Binder edits against a Parapedobacter sigma-70 factor

The target is the DNA-directed RNA polymerase sigma-70 factor from Parapedobacter.

Target sequence: MSSDCTITDAELVVDLCNGDSNAFSEIYRRYAESIYLLLRKKIGCREEAKDIAQEIFASLWQKRQTLPTDTCVSAYLFAAAKYRVINYMAHQKVCGTALQDLSKRLHAGVPATDHLVRERNLSEVIETAVSDLPEKMQVIFRMSRHEQLTHKEIAENLNLSETTVKKQVANALKILKPKIGLQ

Starting minibinder, the first reference: GPPPEEKIIDIFFFEGSDGRYYLIVLSVKWDKEDPNKGNAYLRQFEYDPETKELTILFEEKSDLDFKKNQ

Computed backbone of the complex, before any changes:
């Protein structure tokens, strides 16, 4: 009889939101080194990078009951690290670095879009990208969310296999992520 | 024209285990009077592709001041 020793990040987040310290420890084990390495590249002091990494995970634990249970924890942790780098740079005693230069320092070679003056229209950015998807993929992506339709339920509604729906959603996300993230 | 008031620094678009779509957005907003001051925002949204609406689920905000560490 095999044991299931591998828990997905999604399962860990649900357990974390319920206060499971073992789930927290496993998330830490999976991501702490990667987070530290990201911080170390941007912050010239090893000890400060360690402190900030610990603060990120401490904050995750503190927010465990207010985070959405469907949070992608890796996306959250890496975004939180970049957020903390910004805070670190703002509090350093340095020769007057303008905020406008932060994007270049964080995203080497990936410029911010010219639509930043209208940044409150994120839904328009997403919709533009979705409208360019192949028709069948677009239909599957747009499927109604009223009752939290799963891939299985989408498959039943469209008379498709669940495997086909999973593939189409995965393919849609591969196309959409670089278009929406256009940084 | 005036400088951008807020810039998106990073966007992560993903599907949750429930089949819903989400964004995690990191942005910086400038103070109108001092380009070395502003706010950083870390936000999570749900995106509904049927209604095309974004709903904020989580927001963290910090004050930025590059001129002073005193």
């Amino acid at each position: 009889m095999s044991s299931d020793c591998t828990i997905t990040d999604a399962e860990l987040v649900v357990d974390l939101c319920n206060g499971d310290s073992n789930a927290f420890s496993e998330i830490y084990r999976r991501y702490a080194e990667s987070i530290y390495l990201l911080l170390r590249k941007k912050i010239g002091c090893r000890e400060e990078a360690k402190d900030i990494a610990q603060e990120i995970f401490a904050s995750l634990w503190q927010k465990r009951q207010t985070l959405p249970t469907d949070t992608c924890v890796s996306a959250y942790l890496f975004a939180a690290a970049k957020y903390r780098v910004i805070n670190y740079m703002a509090h350093q005693k340095v020769c007057g670095t303008a905020l406008q230069d932060l994007s270049k320092r964080l995203h080497a070679g990936v410029p911010a879009t010219d639509h930043l003056v209208r940044e409150r229209n994120l839904s328009e950015v997403i919709e533009t990208a979705v409208s360019d998807l192949p028709e069948k993929m677009q239909v599957i992506f747009r499927m109604s969310r009223h009752e939290q339709l799963t891939h299985k339920e989408i498959a039943e509604n469209l008379n498709l296999s669940e495997t086909t729906v999973k593939k189409q959603v995965a393919n849609a996300l591969k196309i959409l992520k670089p278009k929406i993230g256009l940084q | 024209g005036p400088p951008p008031e807020e810039k998106i620094i990073d966007i992560f678009f993903f599907e949750g285990s429930d089949g819903r779509y989400y964004l995690i957005v990191l942005s910086v907003k400038w103070d109108k009077e001092d380009p070395n001051k502003g706010n950083a925002y870390l936000r999570q949204f749900e995106y509904d592709p049927e209604t095309k609406e974004l709903t904020i689920l989580f927001e963290e905000k910090s004050d930025l001041d590059f001129k002073k560490n005193q």

All structures and binding effects here are computed predictions, and none has been tested experimentally.

1. Glu15, on the binder's first strand, hydrogen-bonds to target His151. Is the Glu15His variant expected to bind the target worse? Prediction: No, about equally, and the reference stays. His15 rests against target Leu173 instead, while target Arg145 loses a backbone hydrogen bond from binder Gly19 and gains a salt bridge with binder Glu50. The gains and losses may roughly cancel.

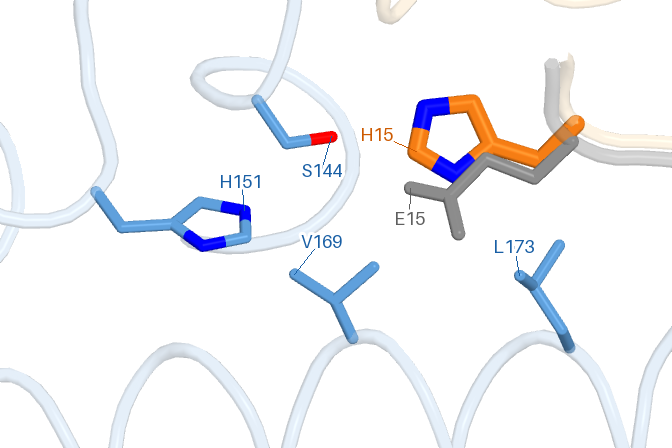
Glu15His near target His151 and Leu173, with the old side chain gray, the new one orange and target residues blue. Throughout, dashed lines are the polar contacts of just the one model drawn; the text goes by what most predictions agree on, which may be fewer bonds.

2. On the first strand, binder Asp10 forms a salt bridge with target Lys82, and binder Phe13 sits among target Phe141, Leu173, Leu176 and Ile180. Is Asp10Leu + Phe13Val a favorable change for binding? Prediction: No, unfavorable. The variant cannot be placed reliably on the target. Losing the charge pair or underfilling the hydrophobic patch could be responsible, and this trial does not separate them.

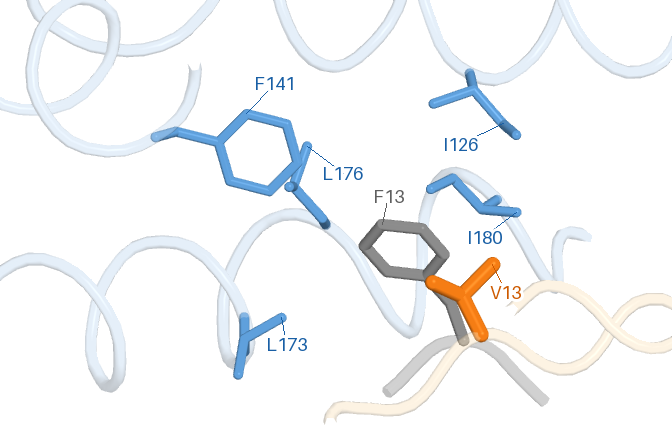
Phe13Val, laid onto the reference pose, among target Phe141, Leu173, Leu176 and Ile180.

3. Pro49, in a binder loop, touches target Phe141, Arg142 and Arg145, with a backbone hydrogen bond to Arg142. Is binding worse or better with Pro49Tyr? Prediction: Neither; it is about unchanged, so proline stays. Tyr49 reaches target Ile126, Glu127 and Val130 and keeps Phe141 and Arg145, but lets go of Arg142. The ring's broader coverage may only repay the lost hydrogen bond.

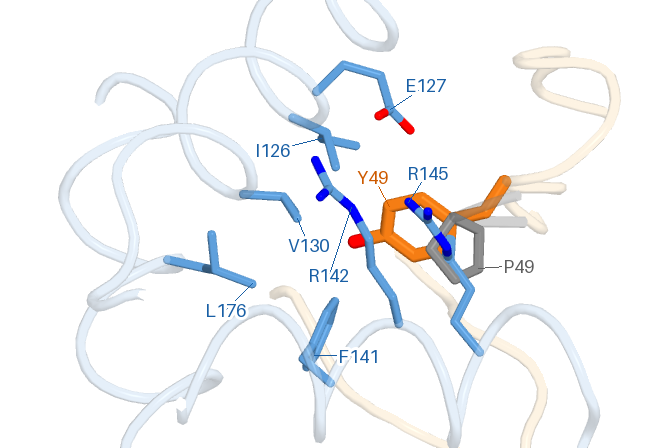
Pro49Tyr with target Ile126, Val130, Phe141, Arg142 and Arg145.

4. Trp30, on the binder's second strand, lies against target Leu99 and Gln100. Does Trp30Arg reduce binding? Prediction: Yes, it reduces it. No dependable bound arrangement emerges, so there are no new contacts to interpret. Arginine's positively charged tip may be a poor match for this stretch of target helix, although the result does not show that an aromatic ring is required.

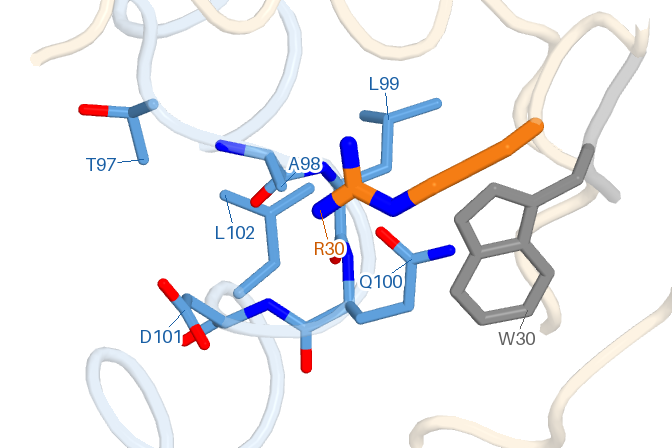
Trp30Arg, laid onto the reference pose, beside target Leu99 and Gln100.

5. Binder Phe14, on the first strand, contacts target Thr71 and Cys72, while binder Leu26, on the second, meets target Lys82, Tyr83 and Ile86. Would Phe14Ile + Leu26Thr give a better binder than the reference? Prediction: No, a worse binder. Its position on the target becomes uncertain. Both edits remove nonpolar surface, which probably loosens the fit, but neither can be blamed individually here.

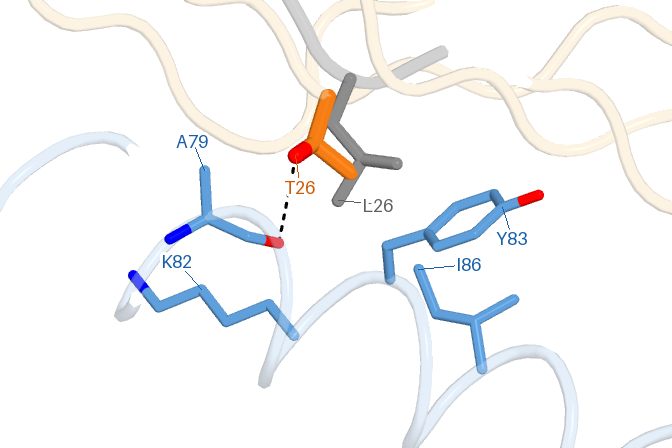
Leu26Thr with target Ala79, Lys82, Tyr83 and Ile86.

6. Binder Leu26, nestled against target Lys82, Tyr83 and Ile86, now changes alone. Does Leu26Ser improve binding, or is it a liability? Prediction: It is a liability. The modeled complex is too uncertain to read. Small, polar serine probably leaves uncovered a helix face that leucine shields from water, an explanation that also fits the variant carrying threonine.

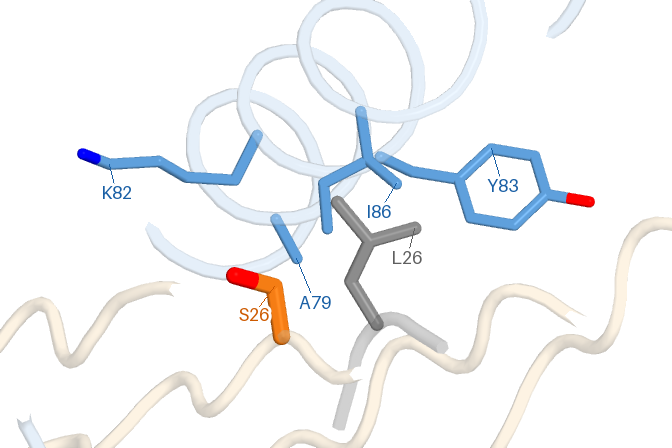
Leu26Ser with target Ala79, Lys82, Tyr83 and Ile86.

7. Glu60, on the binder's fourth strand, forms a salt bridge with target Lys63 and leans on target Tyr83. Is the Glu60Ile variant expected to bind worse? Prediction: Yes, worse. It has no well-defined binding mode. Isoleucine generally suits a strand and could lie against a tyrosine, but it cannot pair with lysine's charge, so the missing carboxylate is the likely cost.

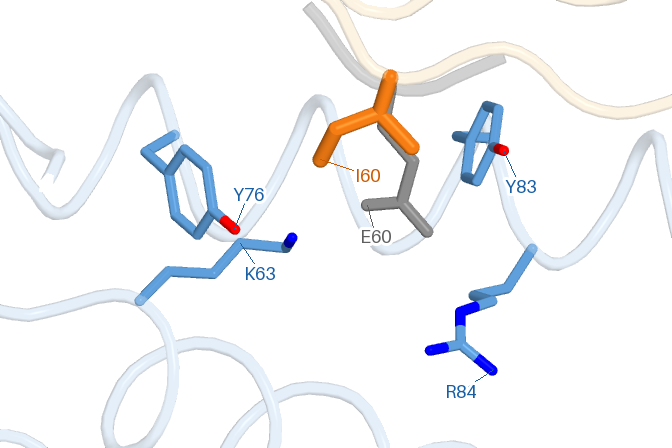
Glu60Ile near target Lys63, Tyr76, Tyr83 and Arg84.

8. Binder Asp63, on the fourth strand, makes no consistent target contact, whereas binder Phe66, in the following loop, touches target Met89, Ala90, Thr97, Leu99 and Leu102. Is Asp63Lys + Phe66Tyr favorable for binding? Prediction: Neutral, neither favorable nor harmful, and the pair is not kept. Lys63 of the binder also lacks a steady partner, while Tyr66 retains target Met89, Ala90 and Leu99. Keeping an aromatic ring may preserve enough of the packing.

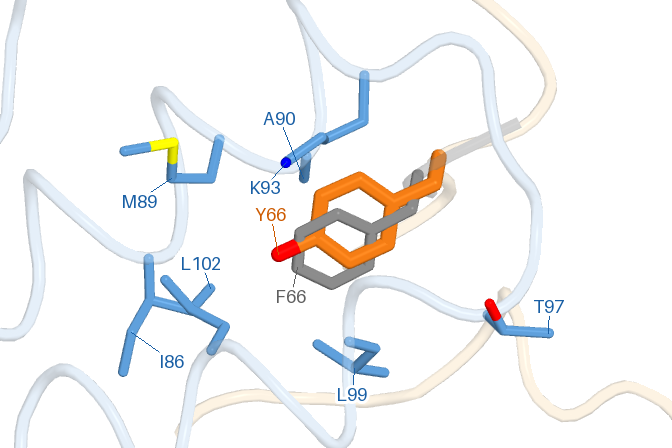
Phe66Tyr among target Met89, Ala90, Thr97, Leu99 and Leu102.

9. Leu64, on the binder's fourth strand, fits against target Ile86, Ala90 and Leu99. Is binding worse or better with Leu64Lys? Prediction: Worse. The variant finds no convincing place on the target. Leucine's partners are all nonpolar, so lysine would presumably have to bury its charge without compensation or turn away and leave the patch exposed.

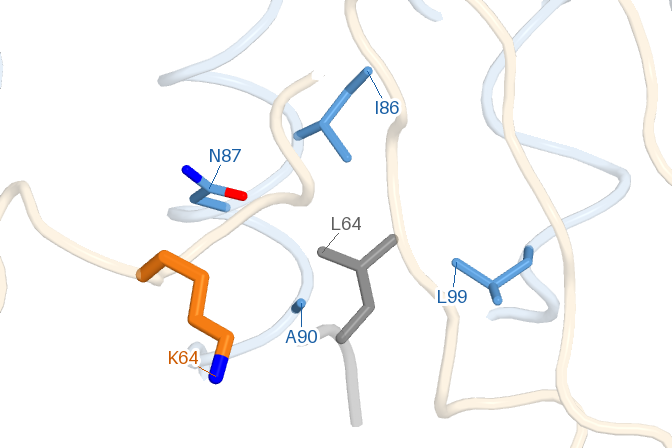
Leu64Lys, laid onto the reference pose, near target Ile86, Ala90 and Leu99.

10. Phe12, on the binder's first strand, covers target Ala75 and Ala79. Would Phe12Tyr give a better binder than the reference? Prediction: Yes, a better binder, which becomes the new reference. Tyr12 still covers those alanines and adds a hydrogen bond to target Lys82. The gain probably comes from a hydroxyl that reaches a polar partner while the ring keeps its place, even though binder Phe66 loses touch with target Leu102.

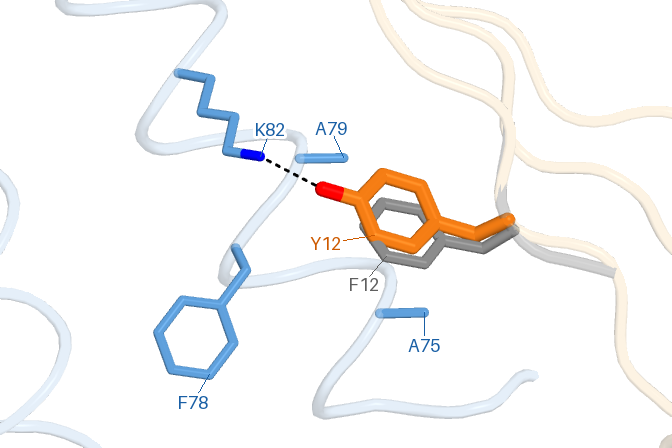
Phe12Tyr with target Ala75, Phe78, Ala79 and Lys82.

11. Arg20, on the binder's second strand, only grazes target Arg145 in this reference. Does Arg20His reduce binding? Prediction: No, binding holds, though the edit is not carried forward. His20 lies against target Arg145 and hydrogen-bonds to it. That looks more agreeable than having arginines side by side, so the contacts do not explain the absence of a gain.

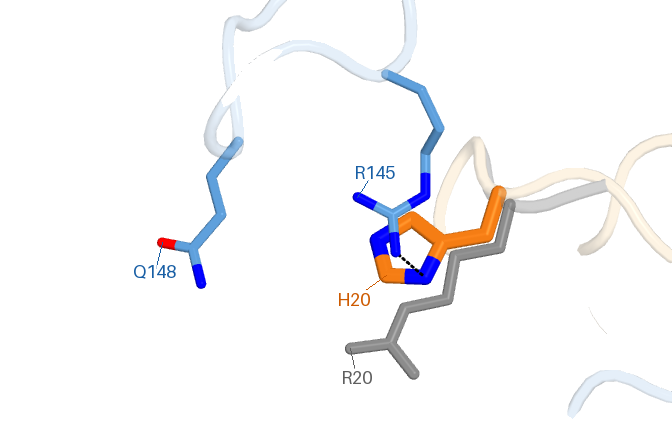
Arg20His beside target Arg145 and Gln148.

12. Binder Ile11, on the first strand, touches target Ile180, and binder Leu23, on the second, touches target Ile126. Does Ile11Gln + Leu23Met improve binding, or is it a liability? Prediction: It is a liability. Gln11 hydrogen-bonds to the backbone of target Ile180, and Met23 stays against target Ile126. The new bond may not repay the lost hydrophobic contact, although methionine's greater flexibility could also contribute.

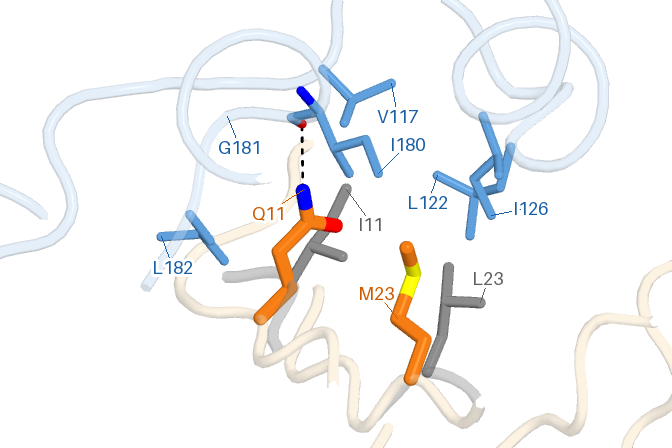
Ile11Gln + Leu23Met with target Leu122, Ile126, Ile180 and Leu182.

13. In the current reference, binder Phe13 meets target Leu173, Leu176 and Ile180, while binder Phe66 meets target Ala90 and Leu99. Is the Phe13Leu + Phe66Tyr variant expected to bind worse? Prediction: Yes, worse. Leu13 keeps the same partners and Tyr66 adds target Met89 and Ala98, so these contacts offer no clear cause. Because Tyr66 is tolerated in trial 8, suspicion falls on the smaller side chain at position 13, though neither edit is tested alone.

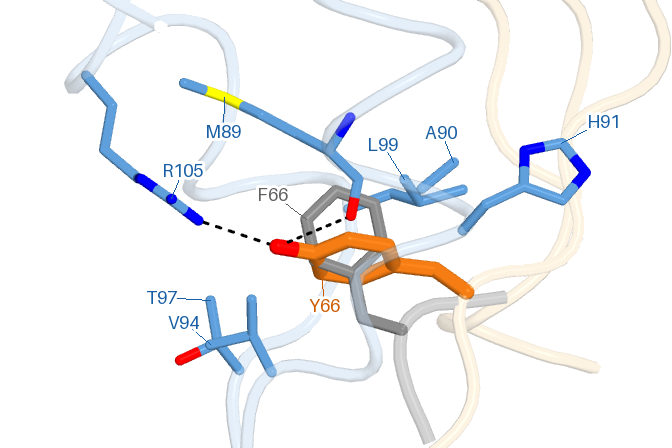
Phe66Tyr near target Met89, Ala90, Val94 and Leu99.

14. Binder Glu60 still pairs with target Lys63 and rests on target Tyr83. Is Glu60Val a favorable change for binding? Prediction: No, strongly unfavorable. The model yields no trustworthy complex. Valine, like isoleucine in trial 7, is branched and uncharged, and together the results suggest that nonpolar contact cannot stand in for this salt bridge.

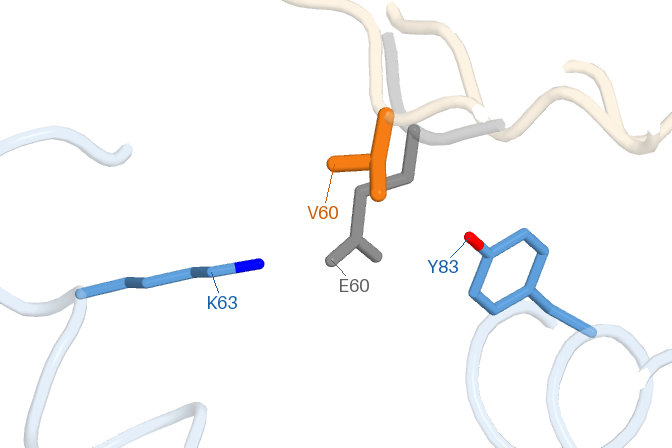
Glu60Val beside target Lys63 and Tyr83.

15. Glu59, also on the binder's fourth strand, has no lasting contact with the target. Is binding worse or better with Glu59Ser? Prediction: Neither; it is about the same, and the reference stands. The serine likewise finds no regular partner. Adjacent side chains on a strand point in opposite directions, which may explain why this glutamate is dispensable while its neighbor is so sensitive.

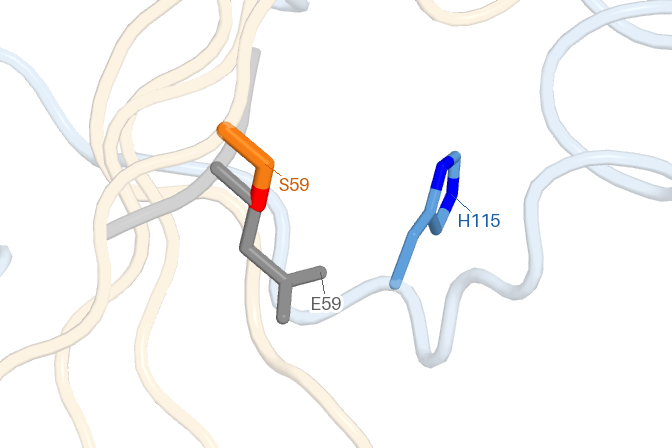
Glu59Ser with target His115.

16. Binder Trp30, on the second strand, now only brushes target His107. Would Trp30Glu give a better binder than the reference? Prediction: Yes, a better binder, and Glu30 joins Tyr12 in the new reference. Glu30 settles against target Leu99, and binder Val28 regains contact with target Ile86. Given the poorer result with arginine on an earlier reference, negative charge may suit this position, but no salt bridge appears to support that reading.

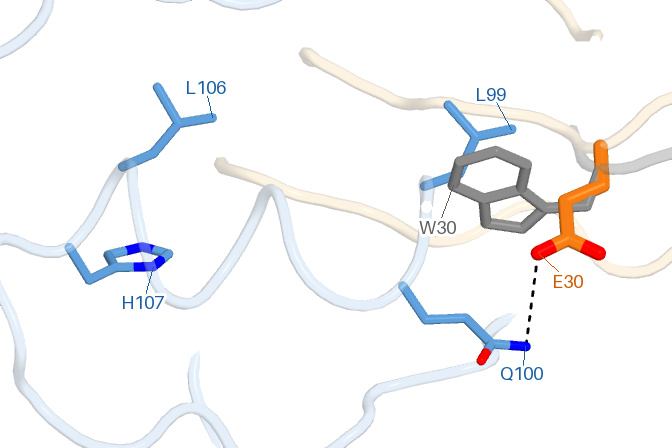
Trp30Glu near target Leu99, Gln100, Leu106 and His107.

17. Asp18, in a binder loop, sits against the similarly charged target Asp70, while Ile56, on the binder's fourth strand, has no stable target partner. Does Asp18Lys + Ile56Glu reduce binding? Prediction: No, it increases it greatly, and both edits enter the reference. Lys18 just skims target Ser144, and Glu56 has no steady contact. Binder Ser17 gains packing and a backbone hydrogen bond with target Asp70, though hydrogen bonds to target His107 and His151 disappear elsewhere. Relief of repulsion near Asp70 is a plausible cause, but the credit belongs to the pair.

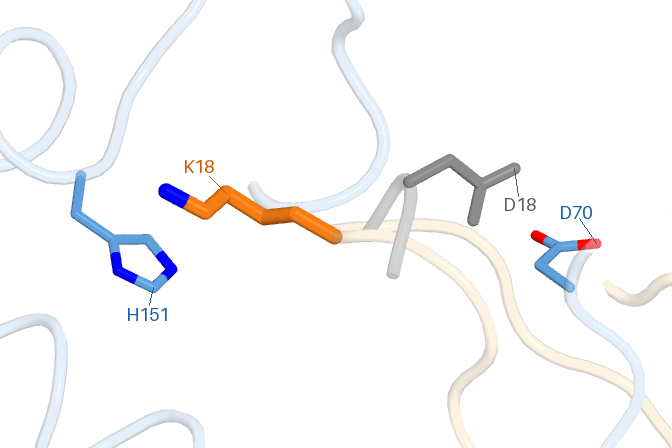
Asp18Lys with target Asp70 and His151.

18. Asn69, in the binder's C-terminal loop, makes only glancing contact with target Lys93. Does Asn69Thr improve binding, or is it a liability? Prediction: Neither; it is neutral, so asparagine stays. Thr69 meets target Lys93 just as lightly. Exchanging small polar side chains at the rim of the interface probably changes little.

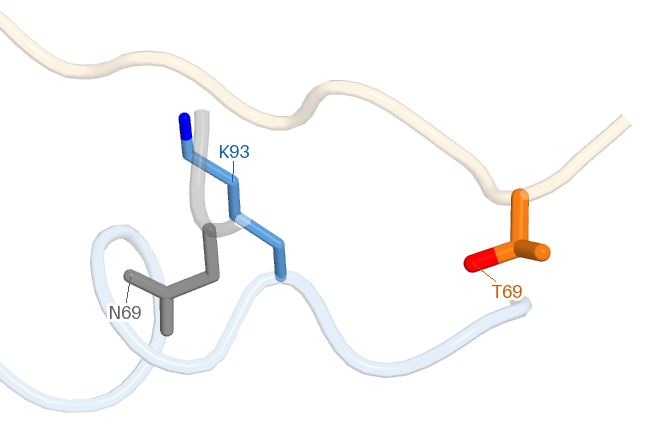
Asn69Thr beside target Lys93, with the reference binder laid onto the variant's pose.

The best design overall is the variant from trial 17, carrying Phe12Tyr + Asp18Lys + Trp30Glu + Ile56Glu. It is predicted to bind far better than the start, and its interface is modeled with confidence.

Final sequence: GPPPEEKIIDIYFFEGSKGRYYLIVLSVKEDKEDPNKGNAYLRQFEYDPETKELTELFEEKSDLDFKKNQ

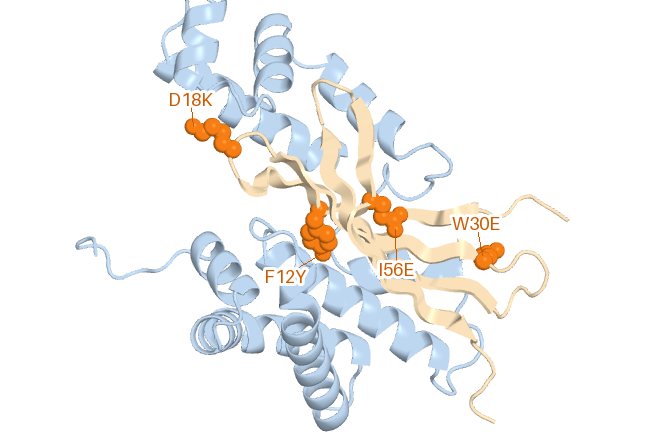
The whole final complex, with the target pale blue, the binder pale orange and side chains that differ from the start as orange spheres.

For this target, the predictions favor a binder whose strands lay substantial nonpolar side chains against the target's helices. The clearest cases are binder Leu26, against target Lys82, Tyr83 and Ile86, and binder Leu64, against target Ile86 and Ala90. Paired edits suggest, less directly, keeping binder Phe13 on target Leu173, Leu176 and Ile180, along with binder Ile11 and Leu23. Either phenylalanine or tyrosine appears acceptable at binder position 66.

Among polar interactions, the predictions favor binder Glu60 paired with target Lys63, and binder Tyr12, whose ring covers target Ala75 and Ala79 while its hydroxyl reaches target Lys82. They also prefer glutamate at binder position 30, and binder Lys18 together with Glu56, a combination that removes an acid from beside target Asp70.

They argue against small polar residues at binder position 26, lysine at 64, arginine at 30 and branched nonpolar residues at 60. Binder positions 15, 20, 49, 59 and 69 accept the replacements tried without a predicted benefit, even where new contacts form.